The target was a Rhodovulum protein annotated as polyketide cyclase / dehydrase and lipid transport, or possibly one domain of it.

Target sequence: MDRFVIDHAAPVRTVAHELIPASRERVWHTLTDFERWPAWNDTIRGVRQIGPLAHGSVLIWTDAHGLTLIAQIARLEPCACIGWIGQAGEVQAGYLLTLIEKGDATLASVEASVASGLARQLPGLTERALNAALRRGLAALGRESVRRSA

Starting minibinder sequence: MKKVMRISGPFASHYAEISEENEGDKKVIVFRLRFEDLGFTYKVYRDQLEKSLKDLKEKKEKEKDPNKKEIYQFQINVVKQLIKEEQ

This is the structural model for those sequences.
């Protein structure tokens, strides 16, 4: 089950990291408060969570341009790891976030895999753009986690 | 002409689109690429595919930005395929 979040045969795979000066528990609760993401992440217009925070529950992501990704939680280890697999038309994407305690801080990592026509035809550009977006998202998560800790 | 797919998710929204449109009596191939909030549009006239291929190869050779280089290569590949299909 967990090994299928990231498709290692996908044309695009990338990883980003952020050391967040907040406890792992604070980062986890900020991260998994999905319906509040639009308040602190400007690339997301909305998230609807259908079901509890659990394996198999559905996350419906709407980005700033109104495009929708329908995803299911496919890995969940409270305060340590969450992953989801989603589809938007022909695009298949997997996202795996891992939180590691580093003293009073948290090393947050996100790995993503994407299979699509764009990923196959422009793999370098797609990987670089996705990586930049993941880093931006982690930075936003970090700022919100710190704000909530104050 | 085939529309190229896109990627959308919690962190990224990107696409590339290729369409054939009319400008008066001329058919034009239009490339539309979007990466986050940045958009790029390029036009290639269908009756000038060979000339456009040469121009794109020159642009790619001169280009220092790896992102733009890759976009030029993508456009080159499409124009090559269109030339091949007319033979």
């Amino acid at each position: 089950m967990d090994r299928f979040v990231i498709d290692h045969a996908a044309p695009v795979r990338t990883v980003a990291h952020e050391l967040i000066p907040a406890s792992r528990e604070r980062v986890w609760h900020t991260l998994t408060d999905f319906e509040r993401w639009p308040a602190w992440n400007d690339t997301i217009r909305g998230v609807r969570q259908i079901g509890p925070l659990a394996h198999g529950s559905v996350l419906i992501w709407t980005d700033a341009h109104g495009l929708t990704l329908i995803a299911q939680i496919a890995r969940l280890e409270p305060c340590a790891c969450i992953g989801w697999i989603g589809q938007a038309g022909e695009v298949q994407a997997g996202y795996l976030l891992t939180l590691i305690e580093k003293g009073d801080a948290t090393l947050a990592s996100v790995e993503a895999s994407v299979a699509s026509g764009l990923a196959r035809q422009l793999p370098g550009l797609t990987e670089r753009a996705l990586n930049a977006a993941l880093r931006r998202g982690l930075a936003a998560l970090g700022r919100e986690s710190v704000r909530r800790s104050a | 002409m085939k529309k190229v797919m896109r990627i959308s998710g919690p962190f990224a929204s990107h696409y590339a689109e290729i369409s054939e449109e009319n400008e008066g009596d001329k058919k034009v191939i239009v490339f539309r690429l979007r990466f986050e909030d940045l958009g790029f549009t390029y036009k290639v006239y269908r009756d000038q595919l060979e000339k456009s291929l040469k121009d794109l190869k020159e642009k790619k050779e001169k280009e220092k930005d790896p992102n733009k280089k890759e976009i030029y290569q993508f456009q080159i590949n499409v124009v090559k395929q269109l030339i091949k299909e007319e033979q």

All structures and binding changes described here were predicted by a computational model, and none was measured.

The first trial made two mutations in the binder, Tyr15→Gly and Phe74→Val. Tyr15, on strand 2, only grazed target Leu118, while Phe74, on helix 2, rested against target Gln121 and Leu122. The variant was predicted to bind more weakly, so the starting design remained the incumbent, the best design so far. No reliable complex emerged. Both mutations removed a large ring, and glycine tends to destabilize strands, so either could have been responsible.

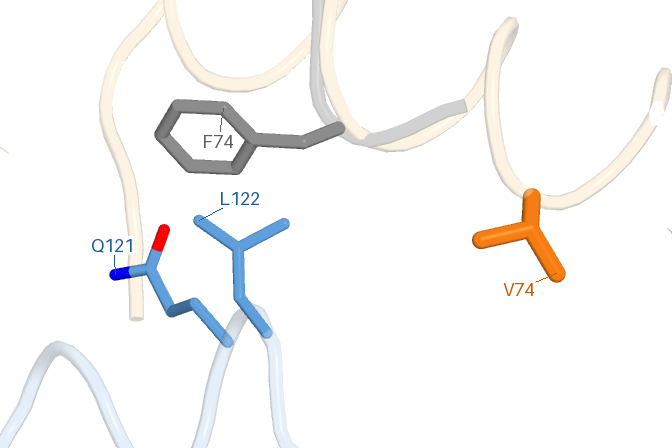
Phe74→Val beside target Gln121 and Leu122, with the variant overlaid on the earlier pose, the old side chain gray, the new one orange and target residues blue. The close-ups each come from a single predicted structure, whose polar contacts are dashed; the text follows the consensus of the predictions, so the two can differ.

Trial 2 tested Arg6→Met on strand 1, where the arginine lay against target Leu67. Predicted binding was weaker, and the mutation was dropped. The binder could not be placed with confidence. Although methionine seems a natural partner for leucine, arginine's charge or longer reach may have mattered here.

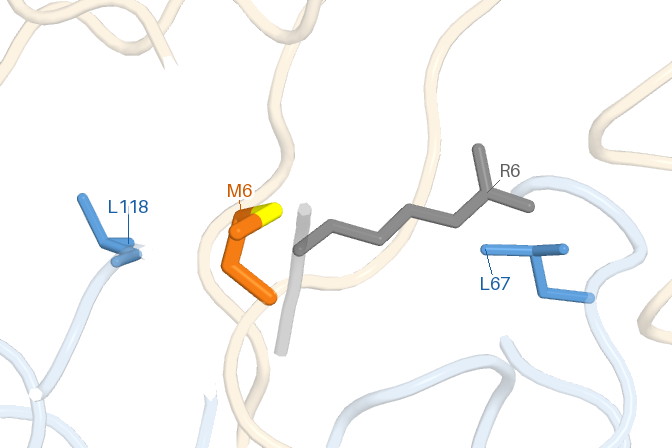
Arg6→Met with target Leu67 and Leu118.

Trial 3 paired Phe11→Ser with Glu70→Asp. Phe11, in the loop after strand 1, nestled among target Trp37, Tyr95, Leu134 and Gly137. Glu70, on helix 2, touched target Leu122, Gly124 and Leu125, hydrogen-bonded to the backbone of the latter two, and formed a salt bridge with Arg128. Predicted binding was about the same, and the incumbent stayed.

Ser11 touched target Thr43, while Asp70 kept the salt bridge and the bond to Leu125. Binder Pro66 gained a backbone hydrogen bond to target Arg128, though Arg6, Ile7 and Pro10 of the binder lost some packing. These contacts did not explain why losing the phenylalanine ring cost so little.

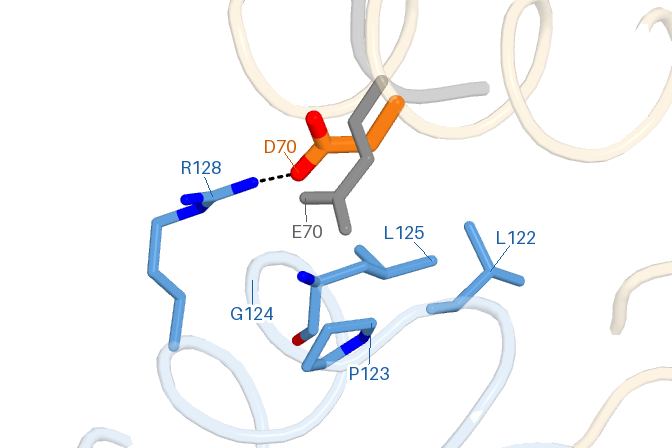
Glu70→Asp with target Leu122, Gly124, Leu125 and Arg128.

In trial 4, Phe74→Arg replaced the helix 2 ring that covered target Gln121 and Leu122. The mutation was expected to hurt binding and was not kept. The modelled arrangement was uncertain, but this spot may prefer a broad nonpolar face, which neither arginine nor the earlier valine supplied.

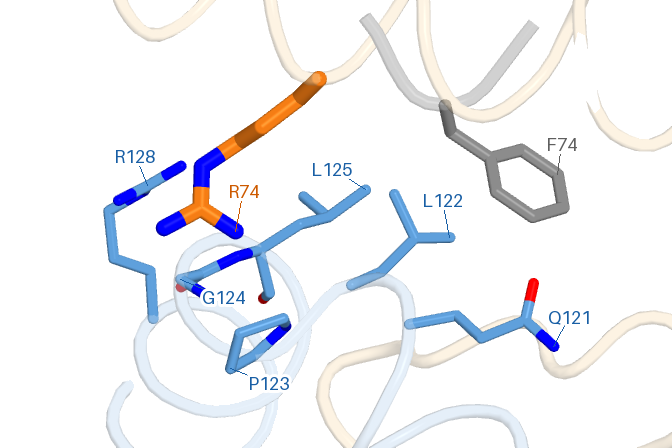
Phe74→Arg, overlaid on the earlier pose, near target Gln121, Leu122 and Leu125.

Trial 5 introduced Pro10→Ile in the loop after strand 1. The proline sat among target Trp37, Trp61, Trp84 and Tyr95 and made a backbone hydrogen bond to Thr43. Predicted binding hardly changed, and proline was retained. Isoleucine preserved all these interactions except the one with Trp37, suggesting that the aromatic pocket could accept another nonpolar side chain without rewarding it.

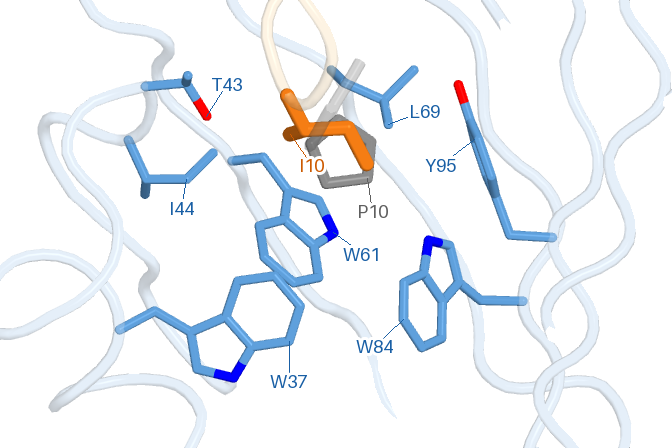
Pro10→Ile among target Trp37, Thr43, Trp61, Trp84 and Tyr95.

Trial 6 combined Ser8→Leu on strand 1 with Arg34→Lys on strand 3. Ser8 hydrogen-bonded to target Asp63 and touched Leu67, while Arg34 just brushed target His65. The variant was predicted to bind about as well as the incumbent and was not adopted. Leu8 contacted target Asp63, Leu67 and Leu69 and made a backbone hydrogen bond to Tyr95, while Lys34 stayed at the fringe. The new interactions may simply have offset serine's lost hydrogen bond.

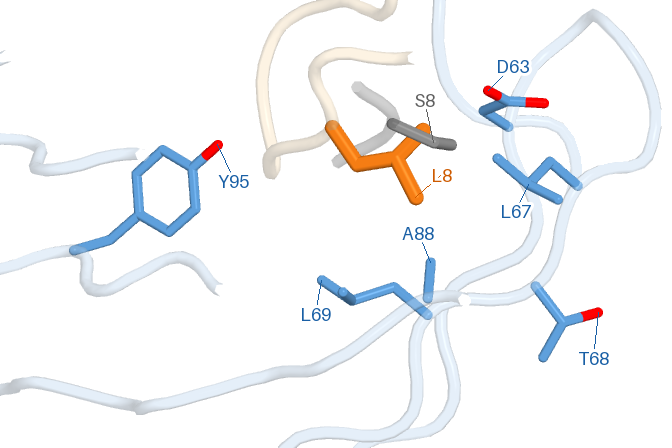
Ser8→Leu with target Asp63, Leu67, Leu69 and Tyr95.

Arg6→Ser and Phe35→Met came together in trial 7. Arg6 leaned on target Leu67, and Phe35, on strand 3, on target Leu125. Predicted binding was weaker, and both mutations were discarded. There was no dependable pose to inspect. Losing Arg6 had already been unfavorable in trial 2, so the result could not be pinned on position 35.

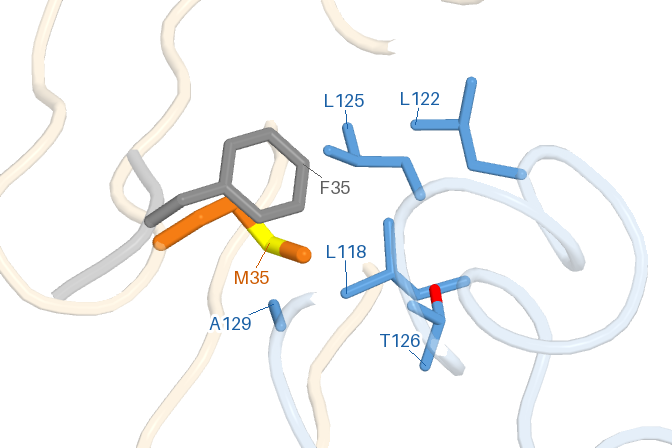
Phe35→Met with target Leu118, Leu125 and Ala129.

Trial 8 made Glu70→Leu alone, replacing the carboxylate that engaged target Arg128 and the backbone of Gly124 and Leu125. This variant was predicted to bind more weakly and was set aside. Its placement was unresolved, but chemistry offered a likely reason. Target Gly124 and Leu125 lay at the start of a helix, where exposed backbone amides welcome a negatively charged acceptor. Glutamate and aspartate can fill that role, whereas leucine cannot.

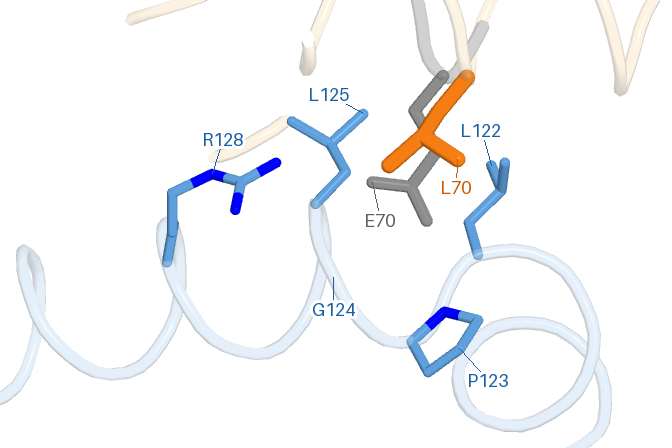
Glu70→Leu with target Gly124, Leu125 and Arg128.

Trial 9 tried Gly9→Val on strand 1, where glycine made only glancing contact with target Ile44, Leu69 and Tyr95. Predicted binding was essentially unchanged, so glycine stayed. Val9 settled against target Tyr95, but binder Glu70 lost its packing against target Leu125 and its salt bridge to Arg128. A local gain may have been cancelled by a distant loss, a reason to inspect the whole interface after any mutation.

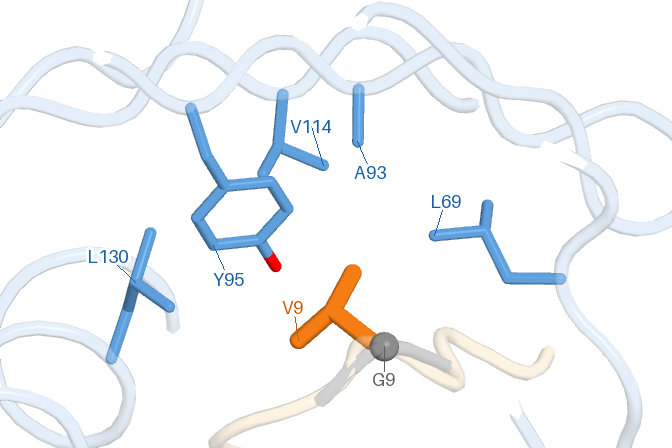
Gly9→Val with target Leu69, Tyr95 and Val114.

Trial 10 changed two neighbors on strand 1, Ile7→Val and Ser8→Leu. Ile7 touched target Val114, and Ser8 met target Asp63 and Leu67. The variant was predicted to bind more tightly and became the incumbent, carrying both mutations forward.

Val7 contacted target Val114, Leu118 and Thr126. Leu8 packed against target Leu67, Leu69 and Ala88, with a backbone hydrogen bond to Tyr95, and binder Arg6 gained a backbone hydrogen bond to target Ser116. The strand may have seated more snugly on this largely nonpolar surface. Leu8 had brought no gain alongside Lys34, but Val7 was never tested alone, so the credit belonged to the pair.

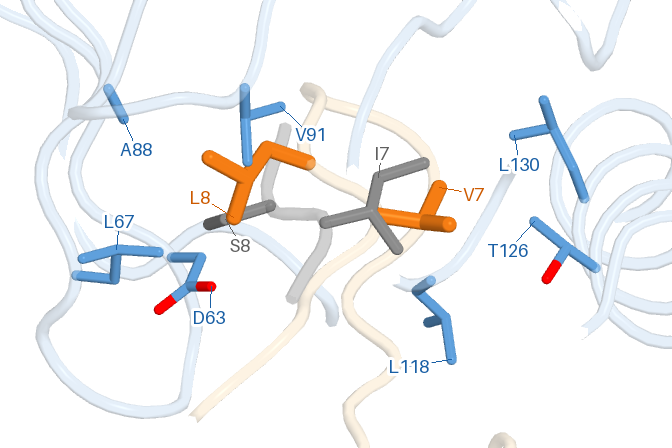
Ile7→Val and Ser8→Leu with target Asp63, Leu67, Ala88, Leu118 and Thr126.

Trial 11 tested Arg34→Leu on strand 3, where the arginine now lay against target His65. The change was expected to hurt, and arginine was kept. Leu34 found no lasting partner, and binder Ser13 lost its packing against target Asp63. This polar edge probably suited a long, flexible side chain, consistent with the earlier tolerance of lysine.

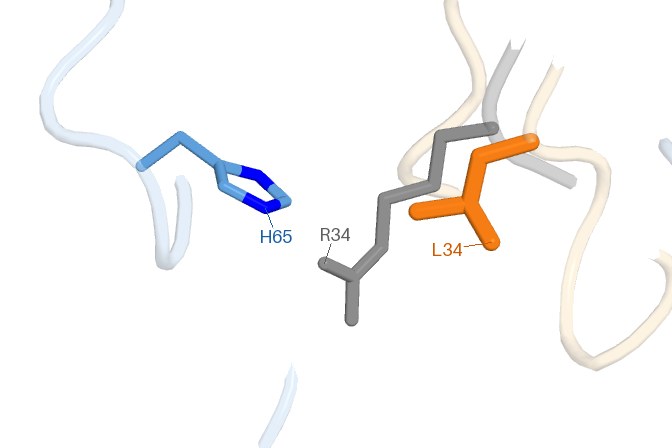
Arg34→Leu beside target His65.

Trial 12 joined Phe11→Tyr with Glu70→Trp. Phe11 occupied the pocket lined by target Trp37, Tyr95, Leu134 and Gly137, and Glu70 capped the target helix at Gly124 and Leu125. Predicted binding was much weaker, and the incumbent stood. The model gave no trustworthy pose. Tryptophan could not reproduce the carboxylate's interactions, and tyrosine's hydroxyl may have crowded the pocket, but their effects could not be separated.

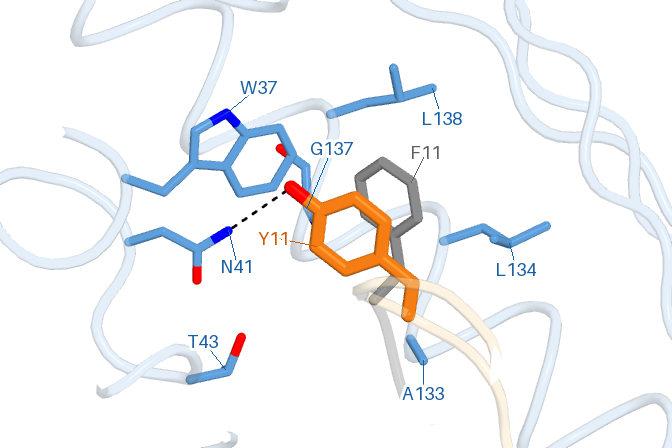
Phe11→Tyr with target Trp37, Asn41, Leu134 and Gly137.

In trial 13 the mutations were Leu33→Lys on strand 3 and Ile71→Met on helix 2. Leu33 skimmed target Leu122, and Ile71 pressed against target Leu125. The variant was predicted to bind far more weakly and was rejected. Its contacts could not be established. A charge near these target leucines, a disturbed binder core or the loss of isoleucine's branched shape could each have contributed.

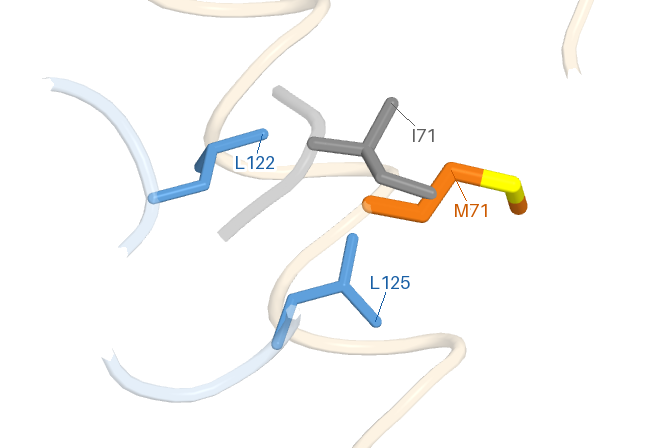
Ile71→Met with target Leu122 and Leu125.

Trial 14 made the single mutation Phe35→Leu, at a strand 3 ring that now bridged target Leu118 and Leu125. Predicted binding was weaker, so phenylalanine remained. No clear binding mode was found. Because leucine is also hydrophobic, the result suggested that the ring's size or flat shape mattered too.

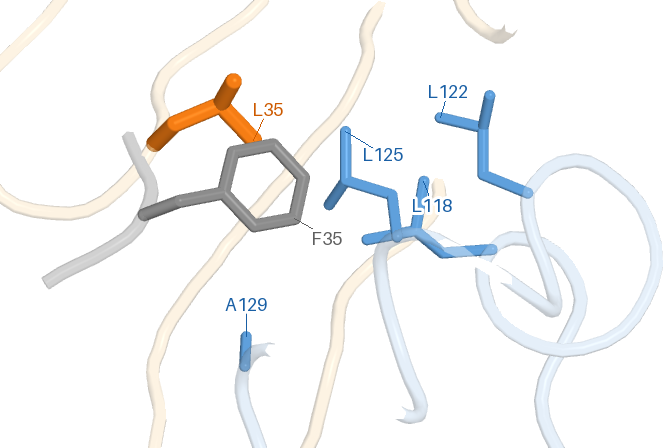
Phe35→Leu with target Leu118, Leu122, Leu125 and Ala129.

Trial 15 introduced His14→Phe on strand 2, where histidine touched target Ala129. The variant was predicted to bind much more tightly and became the incumbent. Phe14 kept that contact and reached target Leu130, while binder Phe11 gained target Val110. Meanwhile, binder Val7 lost target Thr126, and binder Leu8 lost target Ala88 and its bond to Tyr95. A nonpolar ring probably matched this hydrophobic helix face better than the polar imidazole, enough to outweigh those losses.

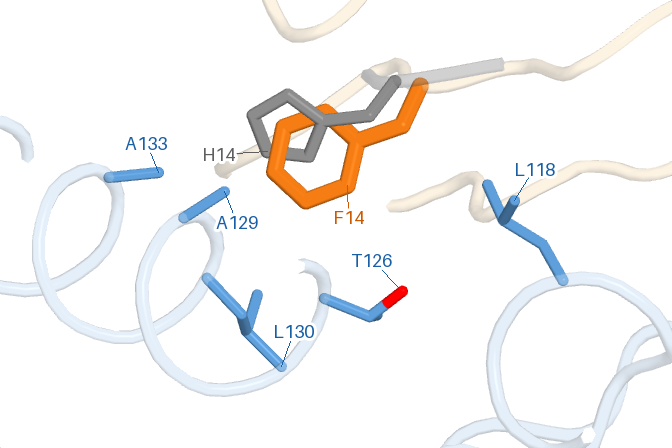
His14→Phe with target Leu118, Ala129, Leu130 and Ala133.

Trial 16 combined Ala16→Gly on strand 2 with Phe35→Trp. Ala16 scarcely reached target Leu118, whereas Phe35 now spanned target Leu118, Leu125 and Ala129. Together they were expected to hurt greatly, and neither was kept.

Gly16 still grazed target Leu118, and Trp35 touched only Leu125 and Ala129. Binder Phe14 traded target Ala129 for Leu118, and binder Val7 and Phe11 lost target Leu118 and Val110, respectively, although Leu8 regained its bond to target Tyr95. The bulky indole may have displaced its neighbors, or glycine may have loosened the strand.

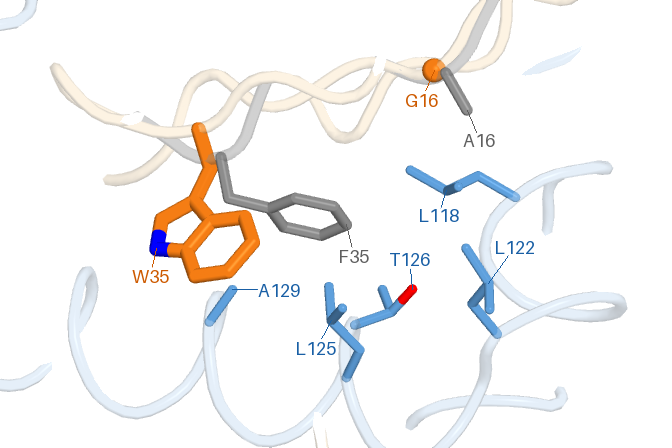
Ala16→Gly and Phe35→Trp with target Leu118, Leu125 and Ala129.

Trial 17 paired Phe11→Leu with Glu70→Asn. The pocket around Phe11 now included target Val110, and Glu70 still held the target's helix backbone and Arg128. Predicted binding was far weaker, leaving the incumbent in place. No convincing complex was modelled. The contrast with trial 3 hinted that the negative charge at position 70 mattered, though the substitution at position 11 and the incumbent also differed.

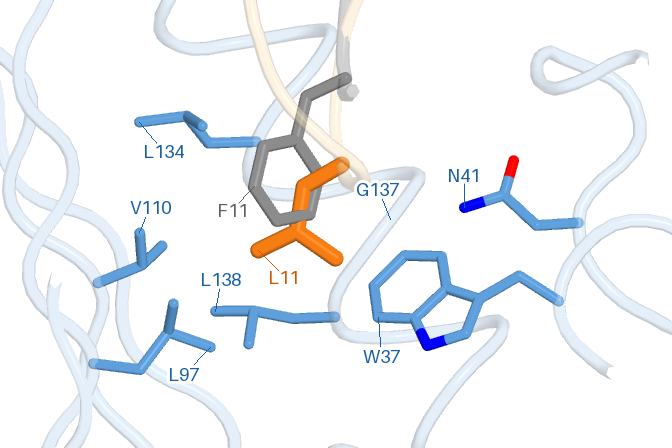
Phe11→Leu with target Trp37, Val110, Leu134 and Gly137.

Trial 18 made Phe35→Leu and Glu36→Asp. Phe35 covered target Leu118, Leu125 and Ala129, and Glu36, in the adjoining loop, formed a salt bridge with target Arg136. The variant was predicted to bind much more weakly and was dropped. Asp36 kept the bridge, but Leu35 reached only target Leu125, and binder Pro10 lost target Ile44. Reduced packing at position 35 was a plausible cause, in line with trial 14, although the shorter acid may have contributed.

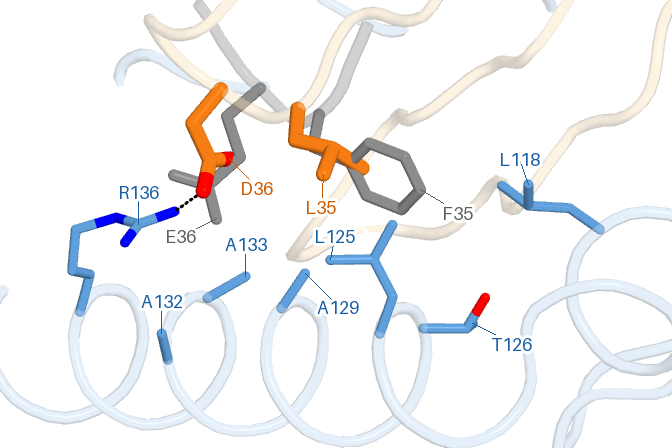
Phe35→Leu and Glu36→Asp with target Leu118, Leu125, Ala129 and Arg136.

The best design overall came from trial 15 and carried Ile7→Val, Ser8→Leu and His14→Phe. It was predicted to bind much more tightly than the starting design, with a confidently modelled interface.

Final sequence: MKKVMRVLGPFASFYAEISEENEGDKKVIVFRLRFEDLGFTYKVYRDQLEKSLKDLKEKKEKEKDPNKKEIYQFQINVVKQLIKEEQ

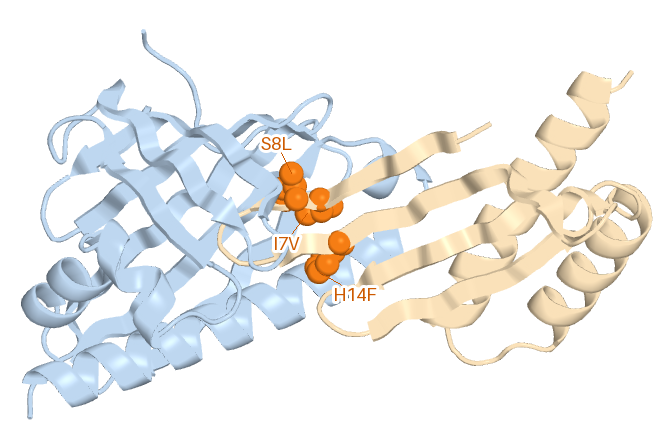
The final complex, with the target pale blue, the binder pale orange and the side chains that differ from the start as orange spheres.

Against this target, the predictions favored well-fitted nonpolar side chains bordered by polar anchors. The clearest gain came from phenylalanine at binder position 14, facing target Ala129 and Leu130. Valine at 7 and leucine at 8 were favored as a pair, against target Val114, Leu118 and Leu67. The predictions also supported keeping phenylalanine at 35 and 74 which, with binder Ile71, covered the target's patch of Leu118, Leu122 and Leu125. The preferred anchors were an acid at 70, for the start of the target helix near Arg128, arginine at 6, and a long basic residue at 34, beside target His65.

Binder Pro10 and Phe11 filled the target's aromatic pocket. Position 10 tolerated isoleucine, while the needs of position 11 stayed unclear because it never changed alone. Predicted binding suffered when position 70 lost its charge, position 35 became smaller or larger, or position 74 lost its ring. Variants with glycine at 15 or 16, or lysine at 33, were also disfavored, although each carried a second mutation that may have shared the blame.